User: The target is a helix-turn-helix protein from Streptosporangiaceae.

Target sequence: MPPTIRLRDGADERLKKAFALDTDTALANHIGVDQGHYSRILNGRTSPGPSFQARLLIAAEKLGIDFYDLFEVVPDPDLQDT

Starting antibody Fv, with heavy chain (HC) and light chain (LC) each numbered sequentially: VH: QVQLQESGPGLVKPSETLSLTCTVSGGSVSGFFRHWGWIRQPPGKGLEWIGSIFDKGITEYNPSLKSRVTISVDTSKNQFSLKMNSMTAADTAVYYCARQIEEYSDEDDGQYLVYFDYWGQGTLVTVSS VL: QSALTQPPSVSGAPGQRVAISCTGSSANTGTRYAVHWYQQLPRTAPKLLIYGNNKRPSGVPDRFSGSQSGTSASLVITGLQPEDEADYFCQSADYSLSDWVFGTGTKVTVL

Computed backbone of the complex, before any changes:
């Protein structure tokens, strides 16, 4: 499995607070991302796609929240010692 | 390279519980994006999804089987398991474990991809008196 | 019933082209949910052959190709070989039913 990106735990709550939004649906609409994709990211099912990442960073830019506040790298687990 | 191997009894009596284990090697059963599924195939017939477990422990089950199926992970043994209660002759099948991949195509309105990229060799389970 | 309908069988001579259809009854099959294909050689486990409608995993020969249009998908085998004699299954997901839907299966016979 190649290295990938995940949304950090709690990033959704941080952004909802910063935008004064109450729900995950409201946040997805505010940043302009597919609601189903957002839900799957929150449930840990899929990695955020490039468009999701870009839209989130655009929305977060004026809040002073950067990439590493929201996302982290998941290294290739197949390179870890067994 | 991840490899999967089913183990468990080949013969189960009617009304009893089937318990199967899938051993994962060449990778970890747990971690980010670690999703696992169980699929069965009655002899000479098609494939039927039984259920899946996702990396955060959420399970989803085939609605026709949901009342009698449990899937779990044992991190210490690097395994995931299937329990199926109240077995009948209709449950005679080859049982496969598989790695489940979930992806999203990031184009306009996008597509969801849910598929199985690695499969175990399968184990025949016969339900007979 | 979730229904990914495939022809029960198709056949071709070595070197010929065969095509296998996979037709969904749900408006979401092939539009919101990608179609995948598995090859099952006799007495073996299924093997992923095509994913995401048209993508080949490493090691799958380019004589296997997939496509999707509307609620239908197609697997095409060109340059048919004796070792291609197998069962082929399409697969998609239907989250409205909390179900992973496999096609009815197609037996490919090499004449």
């Amino acid at each position: 499995m190649p290295p990938t990106i995940r949304l950090r735990d709690g990033a959704d709550e941080r952004l909802k607070k910063a935008f004064a939004l109450d729900t995950d649906t409201a946040l997805a609409n505010h940043i302009g991302v597919d609601q189903g994709h957002y839900s799957r990211i929150l449930n840990g099912r899929t990695s955020p796609g490039p468009s999701f990442q870009a839209r989130l960073l655009i929305a977060a830019e004026k809040l002073g929240i950067d990439f590493y506040d929201l996302f982290e790298v998941v290294p290739d687990p197949d390179l870890q010692d067994t | 390279q991840v490899q999967l191997q089913e183990s468990g009894p080949g013969l189960v009596k009617p009304s009893e519980t089937l318990s199967l284990t899938c051993t994962v090697s060449g990778g970890s059963v747990s971690g980010f994006f670690r999703h696992w599924g169980w699929i069965r195939q009655p002899p000479g017939k098609g494939l039927e999804w039984i259920g899946s477990i996702f990396d955060k422990g959420i399970t989803e089950y085939n609605p026709s089987l949901k009342s009698r199926v449990t899937i779990s992970v044992d991190t210490s043994k690097n395994q995931f398991s299937l329990k199926m209660n109240s077995m009948t002759a209709a449950d005679t099948a080859v049982y496969y474990c598989a790695r489940q991949i979930e992806e999203y195509s990031d184009e306009d309105d996008g597509q969801y991809l849910v598929y199985f990229d690695y499969w175990g060799q399968g184990t025949l389970v016969t339900v007979s008196s | 019933q979730s229904a990914l309908t495939q022809p029960p069988s198709v056949s071709g001579a070595p070197g010929q082209r065969v095509a296998i259809s996979c037709t969904g009854s749900s408006a979401n099959t092939g539009t919101r949910y990608a179609v995948h294909w598995y090859q099952q050689l006799p007495r073996t486990a299924p093997k992923l052959l095509i994913y995401g409608n048209n993508k080949r995993p490493s090691g799958v020969p380019d004589r296997f190709s997939g496509s999707q249009s509307g609620t239908s998908a197609s697997l095409v085998i060109t340059g048919l070989q004796p070792e291609d004699e197998a069962d082929y299954f399409c697969q998609s997901a239907d989250y409205s039913l909390s179900d992973w839907v496999f096609g009815t299966g197609t037996k490919v016979t090499v004449l």

Model: All structures and binding outcomes discussed here are computed predictions, not measurements.

User: The first mutant has HC E to R at position 103 and D to N at position 106. E103 grazes target T46, while D106 lies against target G49 and S51 and hydrogen-bonds to the S51 backbone. Is it expected to keep, gain or lose binding?

Model: It is expected to lose binding, so the starting design remains the current lead. No reliable pose emerges. Removing two negative charges and adding a positive one may suit this arginine-bearing site poorly, but neither mutation can be singled out.

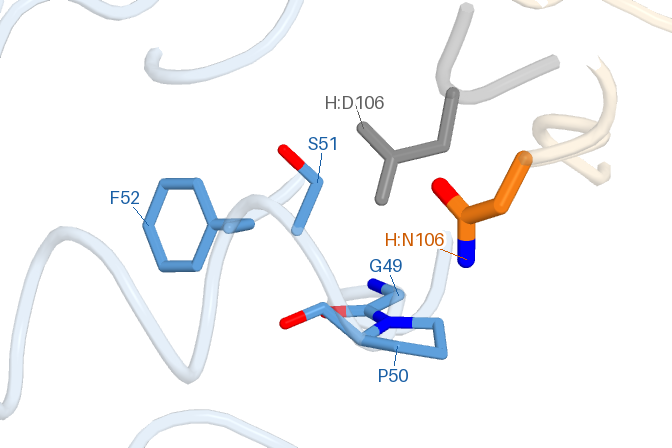
HC D to N at position 106 near target G49, P50 and S51, with the old side chain gray, the new one orange and target residues blue. Each close-up shows one of several predicted models, with close polar atoms joined by dashes; the text counts only contacts that most of the models share.

User: Take HC F to Y at position 32 and R to Q at position 34. F32 touches target R6 and V74, and R34 touches target P77. Does the antibody bind more or less avidly?

Model: More avidly, the prediction suggests, and this becomes the current lead. Y32 keeps the same partners, Q34 hydrogen-bonds to the target P77 backbone, and HC S28 gains a backbone hydrogen bond with target D78. The new bonds may help, as may the reduced positive charge.

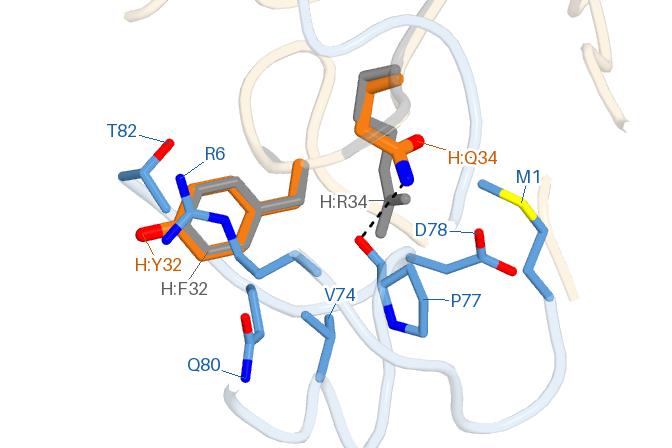
HC F to Y at position 32 and R to Q at position 34, with target R6, V74, P77 and D78.

User: Consider HC Y to R at position 112 with LC Y to W at position 95. Y112 hydrogen-bonds to target D34 and touches G36, H37 and R40; Y95 rests against target R40 and R45, hydrogen-bonding to the latter. Is the pair an improvement or a liability?

Model: It is predicted to be a severe liability, and the complex cannot be placed with confidence. Arginine could be repelled by target R40, and tryptophan could be too bulky, but both explanations are conjecture.

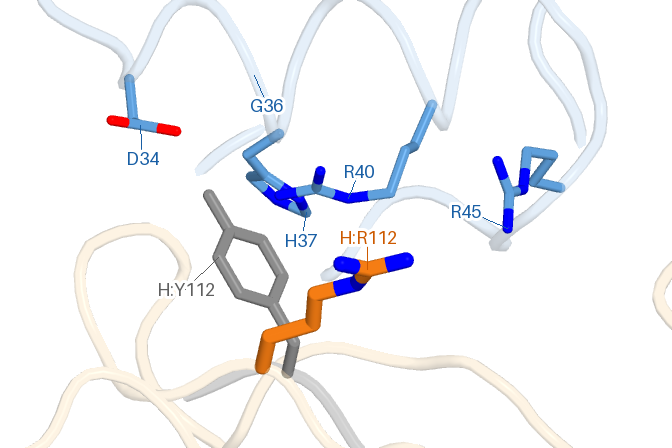
HC Y to R at position 112, with target D34, G36, H37 and R40.

User: HC D109 makes no stable contact with the target. How does D to G at position 109 alter the interaction?

Model: The modelled interaction is greatly enhanced, making this the current lead. Glycine makes no stable contact either. Elsewhere, HC K56 is no longer close to the like-charged target R6, and LC Y95 loses its contact with target R40 and its hydrogen bond to R45. These shifts do not clearly explain so large a gain; glycine may let the CDR-H3 loop adopt a more favorable shape.

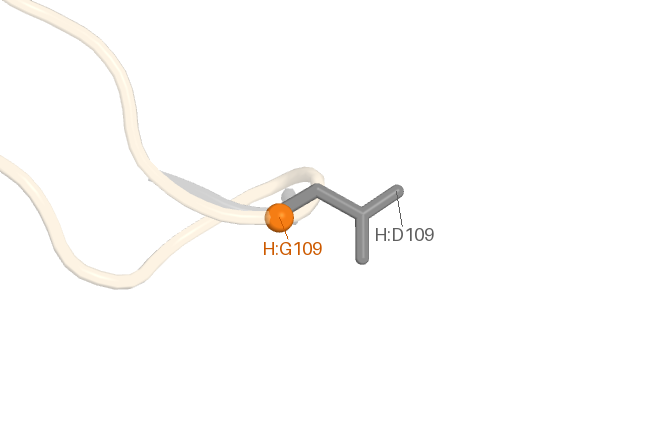
HC D to G at position 109, with no target residue near enough to draw.

User: In what direction, if any, would HC Y to I at position 112 move binding? The tyrosine lies across target G36, H37 and R40 and hydrogen-bonds to D34.

Model: Sharply downward, according to the prediction. Isoleucine reaches only target R40, which gains a salt bridge with HC E102 but loses a hydrogen bond from LC Y33. HC K56 also returns to the vicinity of target R6. A short, branched side chain probably cannot cover the helix surface as a flat ring does.

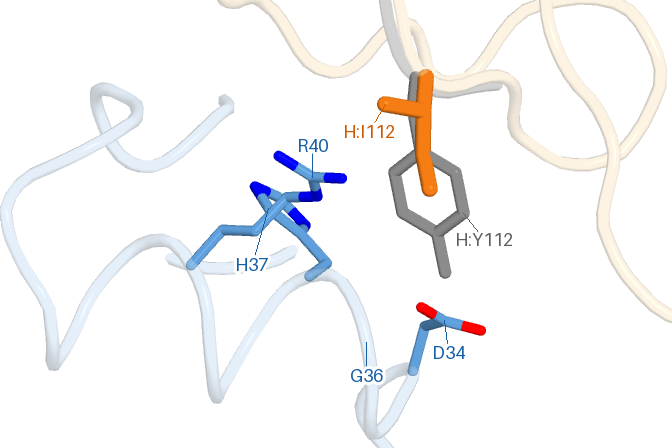
HC Y to I at position 112, with target D34, G36, H37 and R40.

User: HC Y104 rests against target D34 and H37. Can a mutant with Y to L at position 104 out-bind the current lead?

Model: No, it is predicted to fall far short. Leucine keeps target H37 but loses D34, and HC D106 loses its hydrogen bond to target S51. Contacts also shift around HC F33 and Q34. The ring may both cover this patch and brace the neighboring loop.

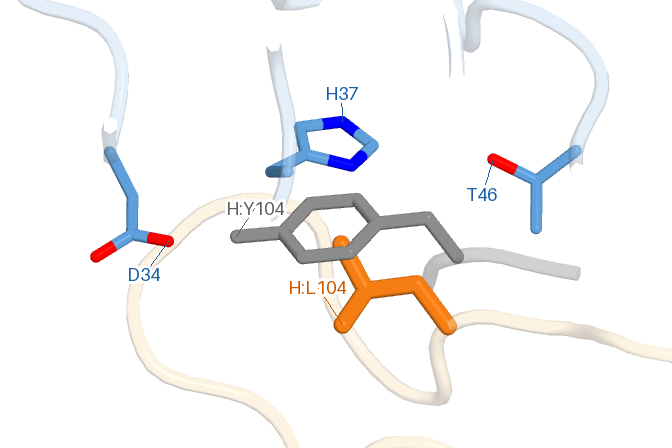
HC Y to L at position 104, with target D34, H37 and T46.

User: Suppose HC F to L at position 54 accompanies Y to S at position 112. F54 touches target R45, and Y112 spans target D34, G36, H37 and R40. Should I expect binding to be kept, gained or lost?

Model: Expect a large loss. L54 still touches target R45, but S112 only brushes R40, and the salt bridge from LC R32 to target D34 disappears. Losing the ring at 112 is a plausible cause, given the isoleucine result, though L54 may contribute.

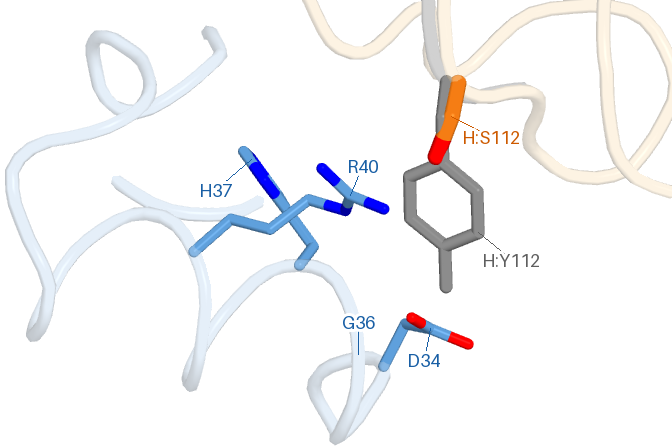
HC Y to S at position 112, with target D34, G36, H37 and R40.

User: HC H35 touches target R45 and hydrogen-bonds to its backbone, while HC D55 skims target N43 and G44. After H to N at position 35 and D to P at position 55, is binding more or less avid?

Model: More avid in the prediction, so both mutations join the current lead. N35 preserves the backbone bond, and P55 settles against target G44. HC F33 trades its packing against target G44 and R45 for a backbone bond to G44 and contact with V74. HC Y32 leaves V74, and its backbone bonds to target Q80. The loops may seat better, though credit cannot be divided between the mutations.

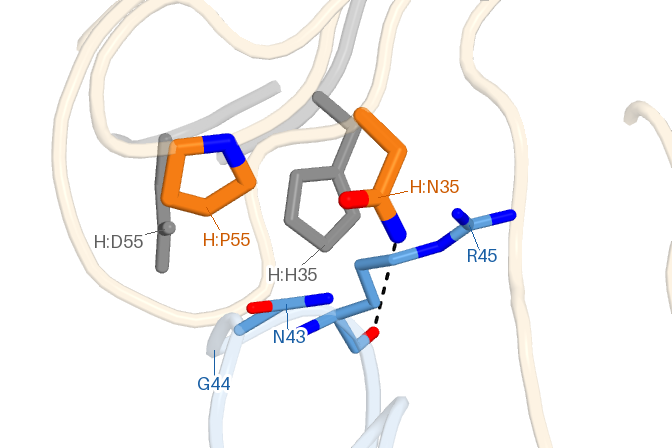
HC H to N at position 35 and D to P at position 55, with target N43, G44 and R45.

User: What about HC F to L at position 54 alone, where the ring leans on target R45? Does it improve binding, or is it a liability?

Model: It is a predicted liability. Leucine still touches target R45, but the bonds from HC F33 to target G44 and HC Y32 to target Q80 disappear. New bonds to target D81 and T82 apparently do not compensate. A flat ring may support the arginine better than leucine can.

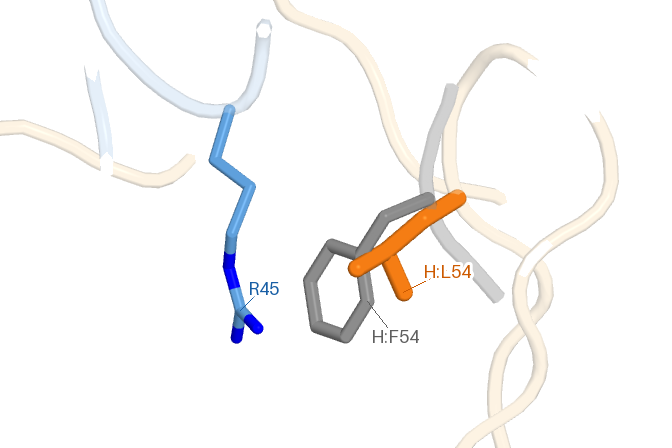
HC F to L at position 54, with target R45.

User: HC Y32 hydrogen-bonds to target R6, D9 and Q80 and touches G44; HC Y104 covers target D34 and H37. How do Y to D at position 32 and Y to A at position 104 alter the interaction?

Model: The computed interaction is greatly diminished. D32 forms a salt bridge with target R6 but loses D9. A104 scarcely reaches target H37 and T46, and HC Y112 loses packing against D34 and G36. The space left by alanine probably matters, as with leucine there, although D32 may share the blame.

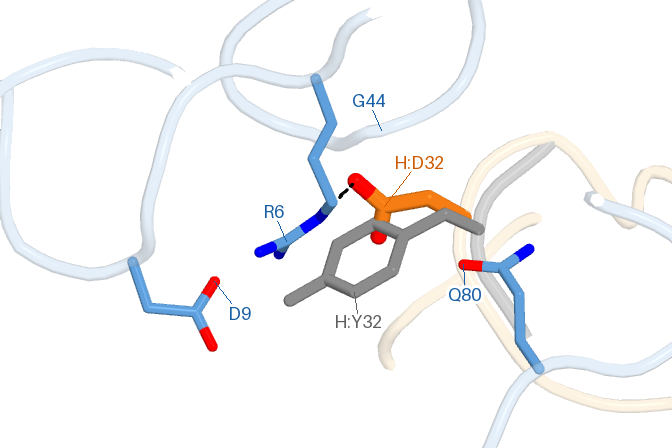
HC Y to D at position 32, with target R6, D9, G44 and Q80.

User: Which way, if any, would HC Y to F at position 104 move binding, given that tyrosine's contacts with target D34 and H37?

Model: Predicted binding stays about where it is, and the current lead keeps tyrosine. Phenylalanine holds both contacts, suggesting that the ring matters and the hydroxyl is dispensable.

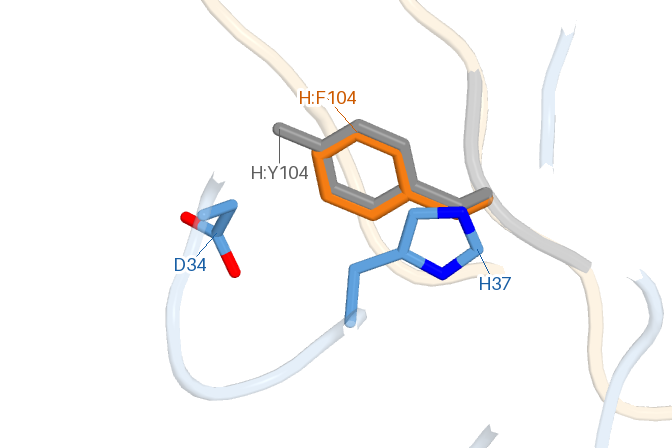
HC Y to F at position 104, with target D34 and H37.

User: HC I58 touches target N43, while LC K55 has no lasting target contact. Can HC I to R at position 58 with LC K to N at position 55 out-bind the current lead?

Model: No, the prediction is roughly a tie, and neither is adopted. R58 keeps the contact with target N43 and adds a hydrogen bond, while HC F33 loses target P77. The new bond may merely replace one with water.

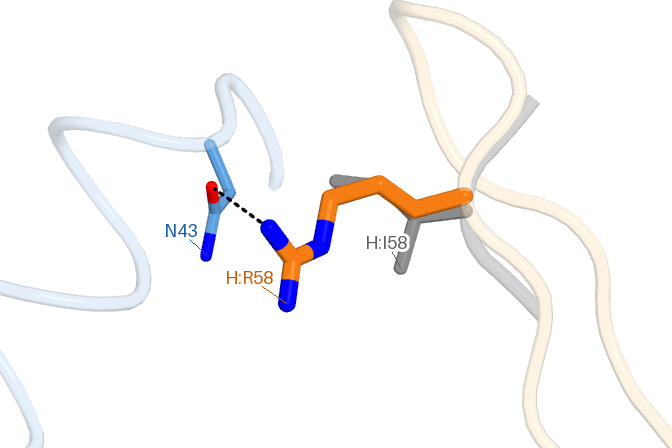
HC I to R at position 58, with target N43.

User: HC S28 shares a backbone-to-backbone hydrogen bond with target D78. Is S to A at position 28 expected to keep, gain or lose binding?

Model: It is expected to keep it, leaving the current lead unchanged. Alanine makes the same bond, which needs no side-chain hydroxyl.

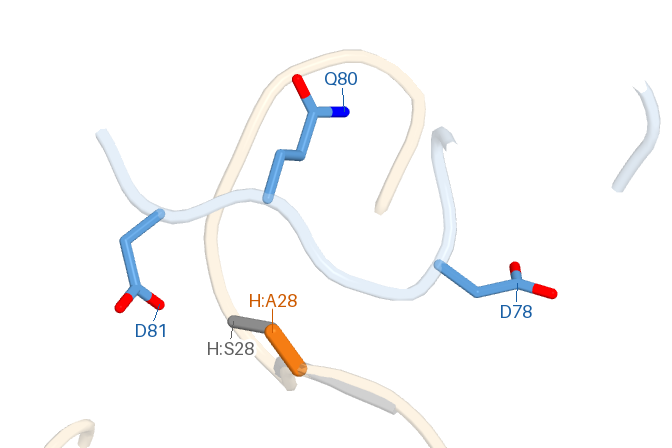
HC S to A at position 28, with target D78, Q80 and D81.

User: HC Y112 hydrogen-bonds to target D34 and lies against D34, G36, H37 and R40. After Y to F at position 112, does the antibody bind more or less avidly?

Model: Apparently neither; modelled binding looks unchanged, and tyrosine stays. Phenylalanine gives up target D34 but still covers G36, H37 and R40. Set beside isoleucine, this suggests that aromatic coverage counts for more than the hydrogen bond.

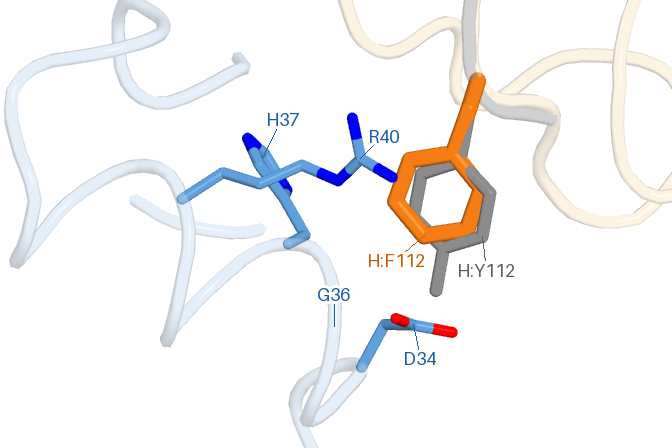
HC Y to F at position 112, with target D34, G36, H37 and R40.

User: Take HC N to Q at position 35 and R to Y at position 99. N35 bonds to the target R45 backbone; R99 touches target M1 and forms a salt bridge with D78. Improvement or liability?

Model: A major liability, as predicted for the pair together. Q35 keeps the backbone bond, but Y99 hardly reaches either partner, and HC Y32 loses its hydrogen bonds to target R6 and Q80. The missing salt bridge is a likely cost, though the longer glutamine could also displace its loop.

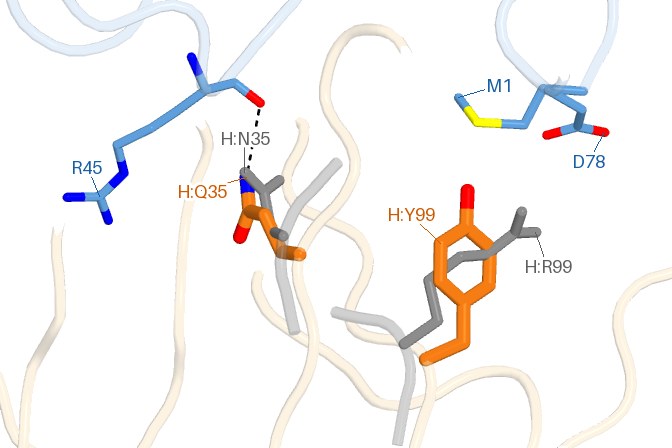
HC R to Y at position 99 and N to Q at position 35, with target M1, R45 and D78.

User: HC F33 nestles among target M1, T4, R6, T46, S47, V74 and P77, with a backbone bond to G44. HC E102 forms salt bridges with target R40 and R45, and its backbone bonds to T46. How do F to N at position 33 and E to T at position 102 alter the interaction?

Model: The predicted interaction is much weaker, with no trustworthy pose to inspect. Removing both a well-surrounded ring and a partner for the arginines probably explains it, but their separate costs are unknown.

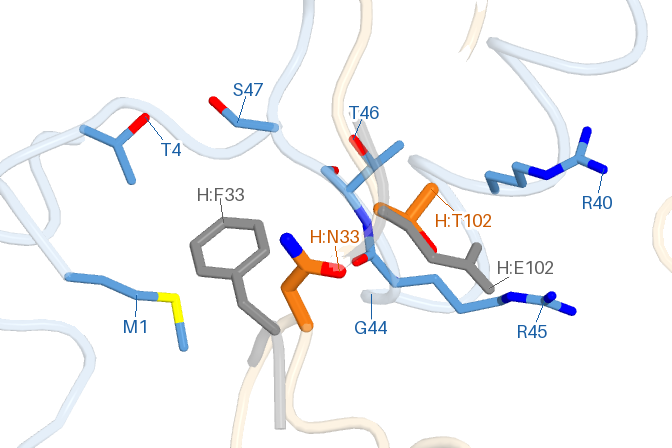
HC F to N at position 33 and E to T at position 102, overlaid on the earlier design's pose, with target T4, R40, R45 and T46.

User: HC Y32 touches target R6 and G44 and hydrogen-bonds to R6, D9 and, through its backbone, Q80. In what direction would Y to F at position 32 move binding?

Model: In no clear direction, by the prediction, so tyrosine stays. Phenylalanine touches target R6 and Q80 and keeps the backbone bond, but loses the bonds to R6 and D9. This hints that HC Q34 drove the earlier paired gain, although the surrounding design has since changed.

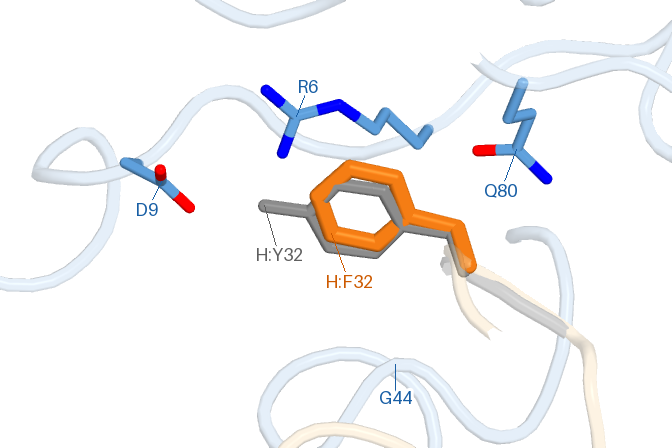
HC Y to F at position 32, with target R6, D9, G44 and Q80.

User: HC F54 contacts target R45, and HC Y104 contacts target D34 and H37. Can F to H at position 54 with Y to D at position 104 out-bind the current lead?

Model: No, its computed binding falls far short. H54 keeps target R45 and bonds to the G44 backbone. D104 bonds to target H37 and the G49 backbone but leaves D34, while HC F33 loses V74 and P77. The added polar bonds apparently cannot replace the original packing, and aspartate may be unwelcome near target D34.

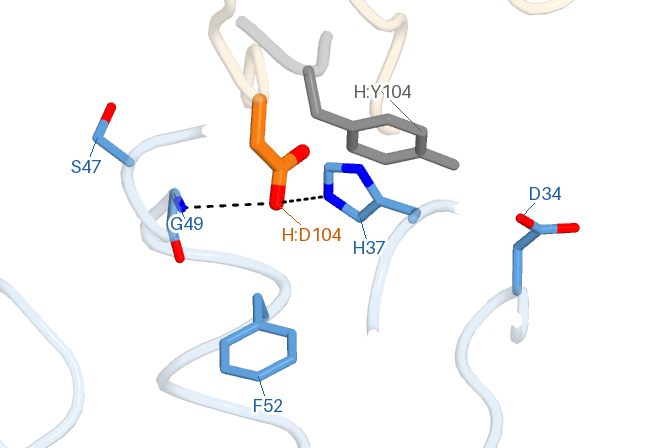
HC Y to D at position 104, with target D34, H37 and G49.

User: Which design is best overall, and what does this target want from a binder?

Model: The best carries five HC mutations: F to Y at position 32, R to Q at position 34, H to N at position 35, D to P at position 55 and D to G at position 109. It is predicted to bind far better than the start, with a confidently modelled interface.

Its sequence: VH: QVQLQESGPGLVKPSETLSLTCTVSGGSVSGYFQNWGWIRQPPGKGLEWIGSIFPKGITEYNPSLKSRVTISVDTSKNQFSLKMNSMTAADTAVYYCARQIEEYSDEDGGQYLVYFDYWGQGTLVTVSS VL: QSALTQPPSVSGAPGQRVAISCTGSSANTGTRYAVHWYQQLPRTAPKLLIYGNNKRPSGVPDRFSGSQSGTSASLVITGLQPEDEADYFCQSADYSLSDWVFGTGTKVTVL

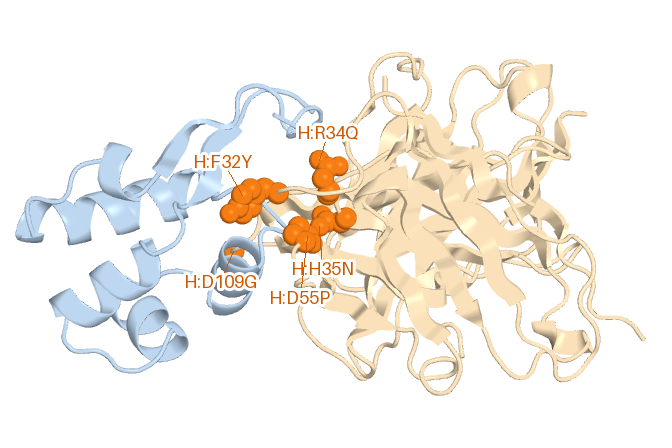
The whole final complex, with the target pale blue, the binder pale orange and side chains that differ from the start as orange spheres.

The predictions favor aromatic rings at HC 104 and 112, covering the target patch of D34, G36, H37 and R40. Tyrosine or phenylalanine serves at either. They also favor phenylalanine over leucine at HC 54, against target R45, and glycine over aspartate at HC 109, despite its lack of stable contact. HC Q34, N35 and P55 fit along the target backbone, though each arrives in a paired mutant.

HC F33 appears to be a central packing residue, while HC E102 pairs with target R40 and R45, HC R99 with target D78, and HC D106 with the target S51 backbone. These look worth preserving, with the caveat that each is changed only alongside another residue. There is more latitude at HC 28 and 58, and HC 32 accepts either tyrosine or phenylalanine.

The predictions argue against replacing the contacting rings with small, aliphatic or charged side chains, breaking the charge pairs, or giving up broad packing for extra hydrogen bonds.